# Fitting a minibinder to a Stenotrophomonas DUF6869 protein

Our target was a DUF6869 domain-containing protein from Stenotrophomonas, or possibly one domain of it: MEFLDRHALASAWVALQSATDGSALQSDSQWSAIQLNMMCIEDPEQAWGSVVEIFELSSDPWVLENLGAGPVETLLGLHGQFALNAIESYMSEKKAFLVVLTHVWRDALSPEVAQGLTSLTKRR

Our starting point was this minibinder of 82 residues: MKKITVTVIYRGHTTVFELTITDEGVEVKELSTDAPEEHRLELEVLGVSEDGYLVVMINSKEGRVLTHLVPISEDSVKIKLH

A model of the two together, with the target as the first chain:
Amino acid sequence: MEFLDRHALASAWVALQSATDGSALQSDSQWSAIQLNMMCIEDPEQAWGSVVEIFELSSDPWVLENLGAGPVETLLGLHGQFALNAIESYMSEKKAFLVVLTHVWRDALSPEVAQGLTSLTKRR
Amino acid sequence: MKKITVTVIYRGHTTVFELTITDEGVEVKELSTDAPEEHRLELEVLGVSEDGYLVVMINSKEGRVLTHLVPISEDSVKIKLH
């Protein structure tokens, strides 16, 4: 399993979210979507590290919406308890990540994971 | 040969795609949409994982892009694009 450059992955992924259909930027950046999705399946820890890098790299609302609806939701669906633990740990120091969670479609998750996510977002 | 229905919800509109998986690749067909032209969607399959997932890219006419996994084992998948 090879992940050579997290920053390169995160940068390409961010660029892809705004790339015009059929453009050179889309062609040059879409490898990042394949890579990140495969990592969500095969290496959730590296996928999560990439999610964090993306979040810290961009404040663009489109990027944050896709981060939640894409890889964060995917990690919650495929590796629910891992993702919940990772989110909880990160949010203890980066509460702003909550905005990404608002874009996760809870109907796509198991009841247990959806409940866990709800508990995290109602933090006191 | 396997067929998967992918239902995409976007801006309150529903578009339904049928993905047909054959030995030669994956064919994409739009079955229905109630989206206006400016919110029309296209779906492209970017790759297939050995773990049984398709990686899809969904584009809107207005420039919104989302990539997502579609498990090959499922007959129906729903995706929400904000």

Picture the binder's strands lying across a mostly helical site. The target offered nonpolar side chains at Ile34, Met38, Ile41 and Leu78, aromatic rings at Trp62 and Trp105, and acids at Asp21, Glu42, Glu65 and Glu73. Every structure and outcome here was computed, not measured, with binding changes reflecting how a predictive model rated each variant's interface. Replacements were always in the binder, made on the best design so far.

## The binder's strands and tail

We began with p.Leu66Phe and p.Glu74Lys. Leu66 had rested against the target's Asn66 and Ala69, while Glu74, in a loop, had no regular partner. The pair was predicted to be strongly damaging and was dropped. No reliable binding arrangement emerged, so we could only suspect that the ring was too bulky.

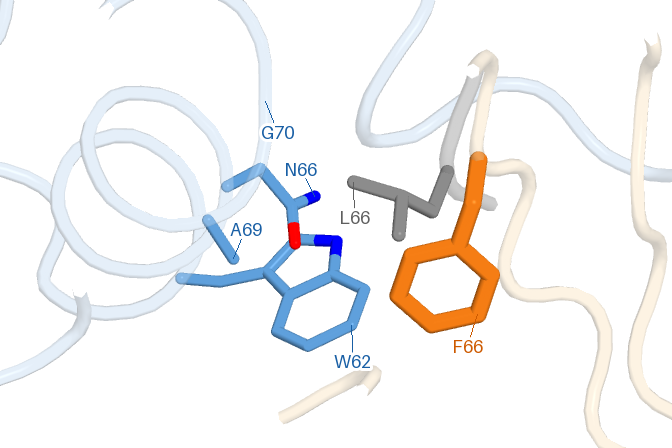
Here is p.Leu66Phe, old side chain gray and new orange, with target Trp62, Asn66, Ala69 and Gly70 in blue. The close-ups each come from a single predicted structure, whose polar contacts are dashed; the text counts only contacts that most of the models share.

Next came p.Met57Leu and p.Thr67Val on neighbouring strands, where Met57 had touched target Gln26 and Thr67 target Ala33. The prediction was again strongly damaging, and the binder's placement was uncertain. Losing methionine's reach or threonine's hydroxyl might have mattered, but we could not separate the two.

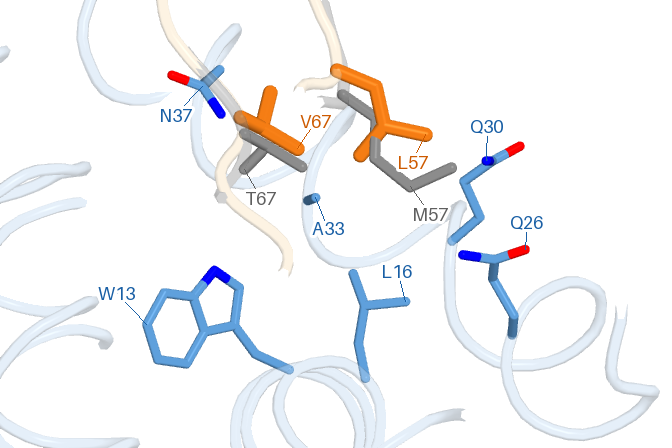
The replacements p.Thr67Val and p.Met57Leu appear with target Leu16, Gln26, Ala33 and Asn37.

With p.Ile9Glu and p.Val55Ser, we changed strand residues that had leaned on the target's Trp105 and Asn37, respectively. This design was predicted to be severely damaging, with no dependable contacts to inspect. Isoleucine and valine both favor strands, so their polar successors may have weakened the sheet as well as its packing.

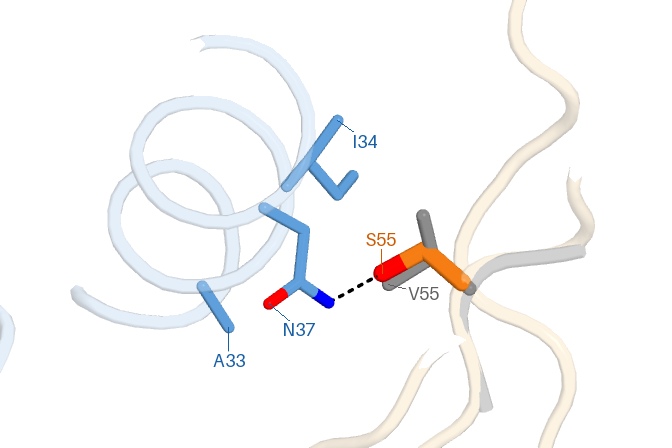
This view shows p.Val55Ser with target Ala33, Ile34 and Asn37.

Then we had p.Met57Gln and p.His82Asp. Met57 had met target Gln26, and the terminal His82 had lain against target His103, hydrogen bonding to its backbone. These replacements were predicted to be strongly damaging too. An extra acid near an acidic target was a possible cause, though the complex was too uncertain to tell.

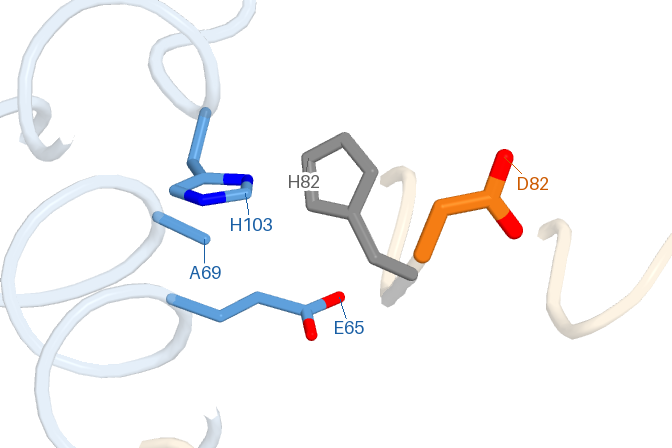
Target Glu65, Ala69 and His103 are drawn around p.His82Asp.

On the sixth strand, p.Val65Thr accompanied p.His68Leu. The backbone of Val65 had hydrogen bonded to target Asn66, and His68 to target Glu73. The computed effect was heavily damaging, so we still held the starting design. The binder could not be placed reliably, but leucine's side chain cannot hydrogen bond, which might have contributed.

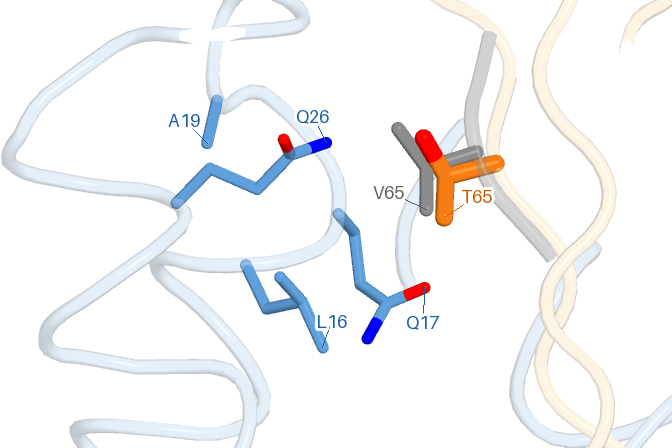
With the variant laid onto the earlier pose, p.Val65Thr appears beside target Leu16, Gln17, Ala19 and Gln26.

## The target's acids and the patch around Ile41

Consider now p.Asp51Lys with p.His68Lys. Asp51, in a loop, had touched target Ile41 close to the similarly charged target Glu42, while His68 had its bond to target Glu73. This pair was predicted to be strongly advantageous, and both lysines were carried forward in the best design so far. Lys51 lay against target Ile41 and Glu42, and Lys68 formed a salt bridge with target Glu73 and a hydrogen bond to the backbone of target Ala69. Better charge matching probably helped, although neither lysine was tested alone.

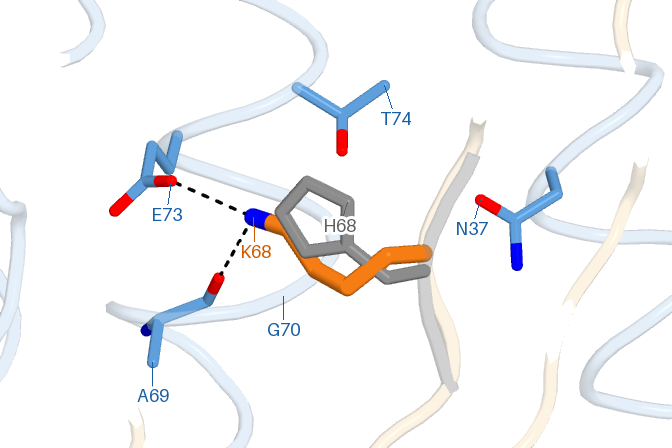
Here p.His68Lys is shown with target Asn37, Ala69, Glu73 and Thr74.

The following design combined p.Lys51Glu and p.Tyr53Glu. Lys51 had contacted the target's Ile41 and Glu42, and Tyr53 had covered its Ile41 and Leu78. It was predicted to be severely damaging and was set aside. Glu51 sat near target Glu42, and Glu53 kept only target Ile41, suggesting renewed repulsion together with poorer nonpolar packing.

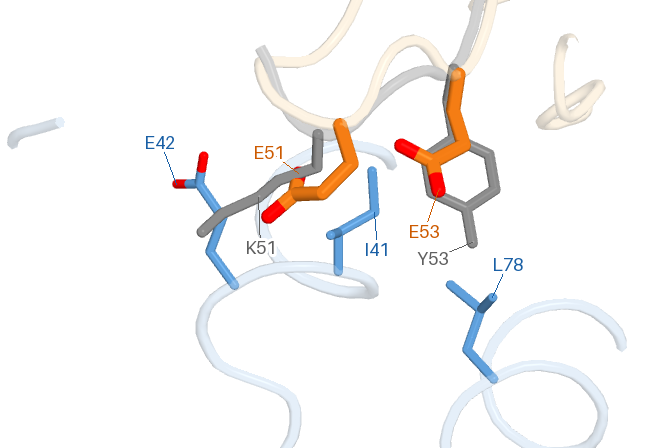
Both p.Lys51Glu and p.Tyr53Glu appear with target Ile41, Glu42 and Leu78.

What about p.Val48Lys with p.Arg64Pro? Val48 had grazed target Met38, whereas Arg64 had leaned on the target's Trp62, paired with its Glu65 and hydrogen bonded to its Asn66. The replacements were predicted to be tolerated, with no gain, and were not kept. Lys48 stayed peripheral, Pro64 merely brushed target Gln17 and Trp62, and binder Lys51 and Met57 lost some packing. Arginine's contacts were apparently dispensable here.

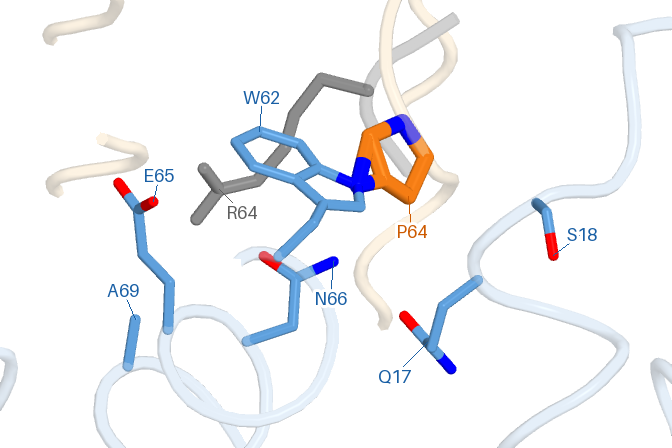
The replacement p.Arg64Pro is seen with target Gln17, Trp62, Glu65 and Asn66.

We moved to p.Val48Leu and p.Leu69Gln. Val48 had skimmed target Met38, and Leu69 had nestled among target Asn37, Ile41 and Thr74. The modelled outcome was strongly damaging. Leu48 remained marginal, while Gln69 hydrogen bonded to target Asn37 and Thr74 and reached target Leu78, but left target Ile41. Binder Glu50 also approached target Glu42. The new hydrogen bonds probably could not repay the cost of putting a polar group in leucine's place.

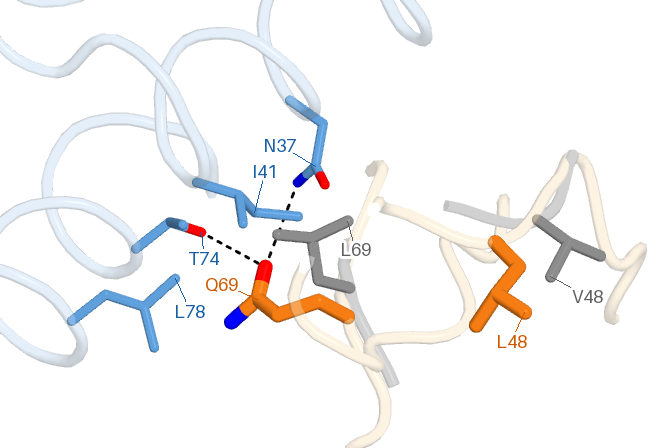
Target Asn37, Ile41, Thr74 and Leu78 accompany p.Leu69Gln and p.Val48Leu.

Another design joined p.Val48Glu, at that glancing contact with target Met38, to p.Asn59Arg. Asn59 had touched target Asp21 and hydrogen bonded to target Gln26. Predicted to be tolerated but no better, it was not retained. Glu48 hardly engaged the target, while Arg59 made a salt bridge with target Asp21 and bonded to the backbone of target Ala19. Binder positions 57 and 59 both let go of target Gln26, perhaps offsetting those gains.

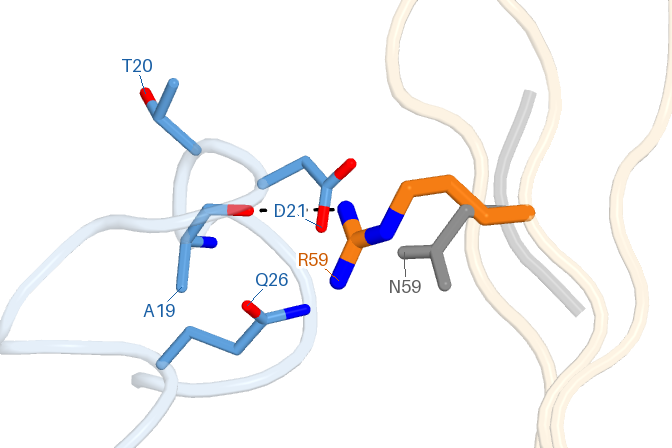
Here p.Asn59Arg appears with target Ala19, Thr20, Asp21 and Gln26.

Then came p.Ile9Leu and p.Ser49Arg, where Ile9 had met target Trp105 and Ser49 target Met38. The combination was predicted to be damaging, and we left it behind. Leu9 preserved the tryptophan contact, but Arg49 found no lasting partner. A small side chain may simply have fitted better beside the methionine.

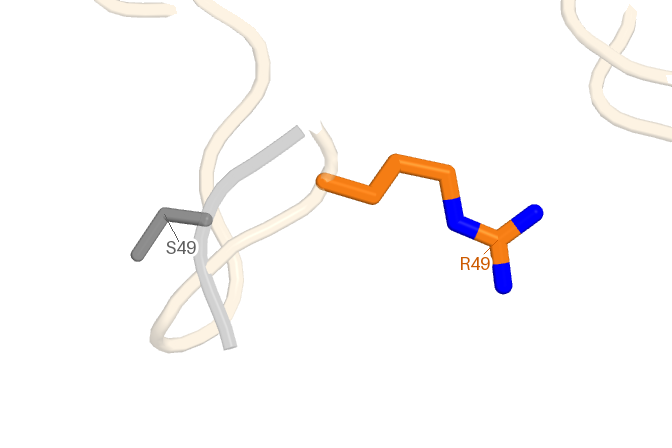
The old binder is laid onto the new pose for p.Ser49Arg, with no target residue near enough to draw.

## Around the target's Leu16 and Trp62

Take p.Gly47Ala and p.Arg64Val. Gly47 had made no consistent contact, and Arg64 had engaged target Trp62, Glu65 and Asn66. The prediction was advantageous, and both replacements entered the best design so far. Ala47 reached target Ile34. Val64 settled against the target's Leu16 and Gln17, with its backbone hydrogen bonding to target Gln17, Trp62 and Asn66. Closer packing plausibly outweighed the loss of the salt bridge and of other contacts, including that of binder Ile9 with target Trp105.

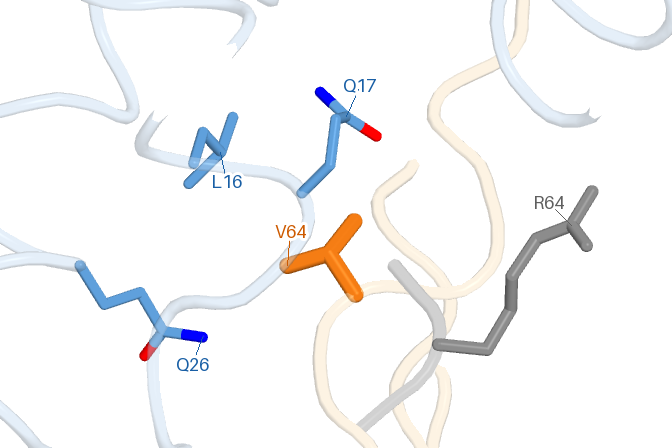
With the old binder laid onto the new pose, p.Arg64Val appears beside target Leu16, Gln17 and Gln26.

On that background we had p.Glu42Thr and p.Leu81Lys. The binder's own Glu42 had sat near another acid, target Asp21, and Leu81 had lacked a stable target contact. This design was also predicted to be advantageous and became the best design so far. Thr42 only brushed target Asp21. Lys81 stretched along the target's Trp62, Glu65 and Ala69, forming a salt bridge with that glutamate and a hydrogen bond to target Asn66. Reduced repulsion, the new contacts or both could have been responsible.

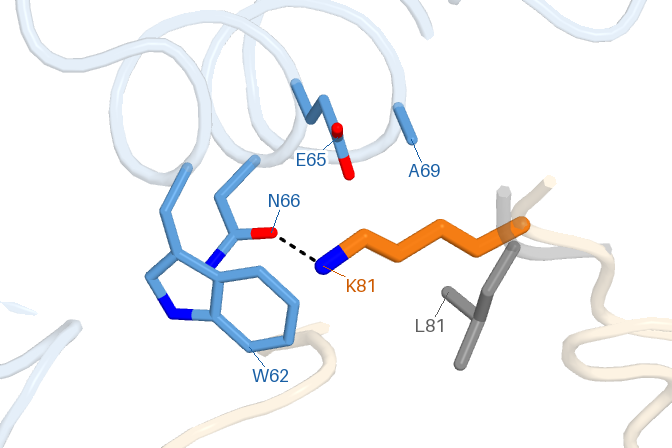
Target Trp62, Glu65, Asn66 and Ala69 are shown around p.Leu81Lys.

## Across the helical face

Next were p.Ala47Ile and p.Lys51Arg. Ala47 had touched target Ile34, and Lys51 target Ile41 and Glu42. They were predicted to be tolerated, with essentially no change, and were not adopted. Ile47 held the same partner, and Arg51 formed a salt bridge with target Glu42, while binder Tyr53 lost target Leu78. Both positions seemed to allow a larger residue of similar chemistry.

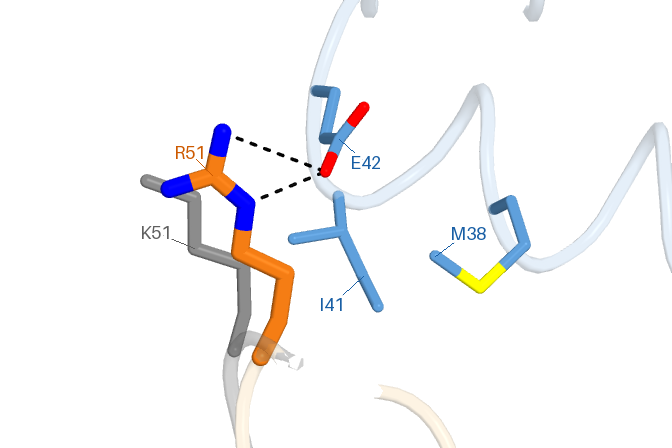
This view places p.Lys51Arg with target Met38, Ile41 and Glu42.

What of p.Lys68Ser with p.Lys81Arg? Lys68 had bonded to target Glu73 and Ala69, and Lys81 had engaged target Trp62, Glu65, Asn66 and Ala69. The computed effect was neutral, so the lysines stayed. Arg81 preserved most of its predecessor's contacts, whereas Ser68 only grazed target Asn37 and Thr74. The salt bridge to target Glu73 therefore appeared unnecessary in this setting.

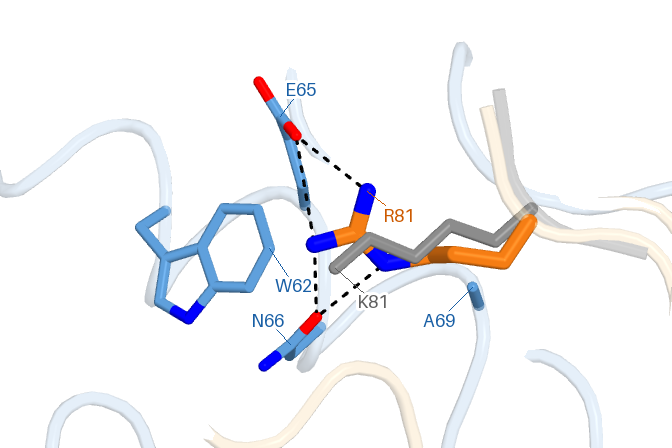
The replacement p.Lys81Arg is drawn with target Trp62, Glu65, Asn66 and Ala69.

We turned to p.Lys51Met and p.Leu69Gly. Both old residues had touched target Ile41, with Lys51 also meeting target Glu42, and Leu69 target Asn37 and Thr74. This pair was predicted to be damaging and was discarded. Met51 still touched target Glu42, but Gly69 offered only a backbone hydrogen bond to target Asn37. Losing leucine's packing was a likely cost, and the missing positive charge may have added to it.

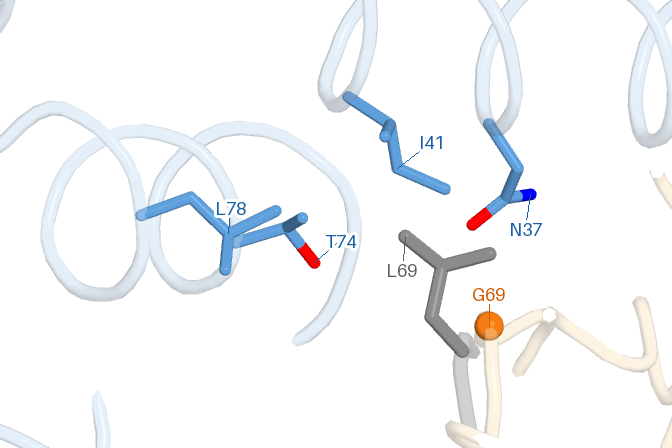
Here is p.Leu69Gly with target Asn37, Ile41, Thr74 and Leu78.

Now consider p.Val64Arg and p.Lys68Val. Val64 had rested on target Leu16 and Gln17 amid backbone hydrogen bonds, and Lys68 had held target Ala69 and Glu73. The design was predicted to be strongly damaging and was not kept. Arg64 retained much of valine's contact pattern, but lost target Trp62 and did not regain its earlier salt bridge. Val68 scarcely reached the target. Since serine had been tolerated there, the lost bridge to target Glu73 seemed an incomplete explanation, and the contacts did not settle the cause.

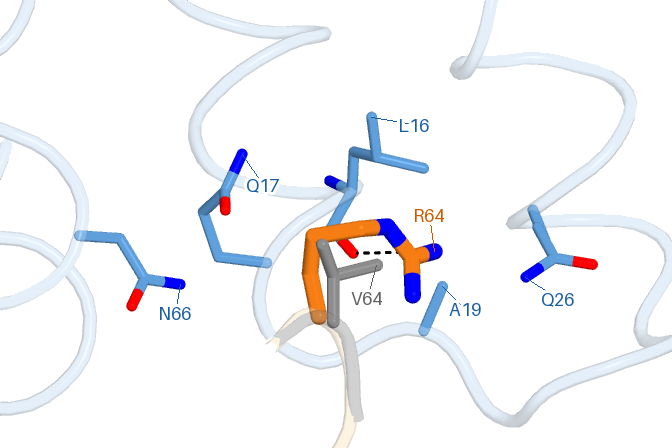
Target Leu16, Gln17, Gln26 and Asn66 appear with p.Val64Arg.

## What this target wants from a binder

The best design overall carried p.Glu42Thr, p.Gly47Ala, p.Asp51Lys, p.Arg64Val, p.His68Lys and p.Leu81Lys: MKKITVTVIYRGHTTVFELTITDEGVEVKELSTDAPEEHRLTLEVLAVSEKGYLVVMINSKEGVVLTKLVPISEDSVKIKKH

Together, those replacements were predicted to be strongly advantageous over the start, and the interface was modelled with confidence.

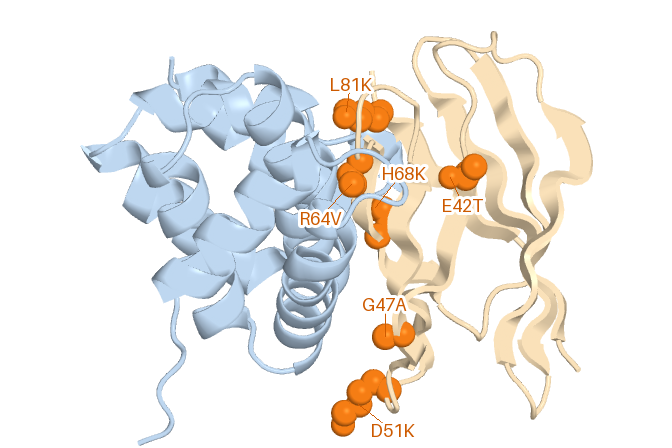
The whole final complex shows the target in pale blue, the binder in pale orange and side chains that differ from the start as orange spheres.

So what should you take away? The predictions favored a well-packed sheet, with binder Tyr53 and Leu69 around target Ile41, nonpolar position 47 against target Ile34, and small Ser49 beside target Met38. Binder Val55, Met57, Leu66 and Thr67 completed that face, and compact Val64 sat where its backbone could hydrogen bond to the target.

Around that centre, they favored lysine or arginine at binder positions 51 and 81, facing target Glu42 and Glu65, an uncharged residue at binder position 42, and lysine at 68, where serine was also tolerated. They argued against acids facing the target's acids and, in the binder, against leucine or valine at 68, arginine at 49, and glutamine or glycine at 69. Because replacements came in pairs, each preference remained an inference, but the predicted pattern was to keep the nonpolar packing intact and meet the surrounding acids with long, positive side chains.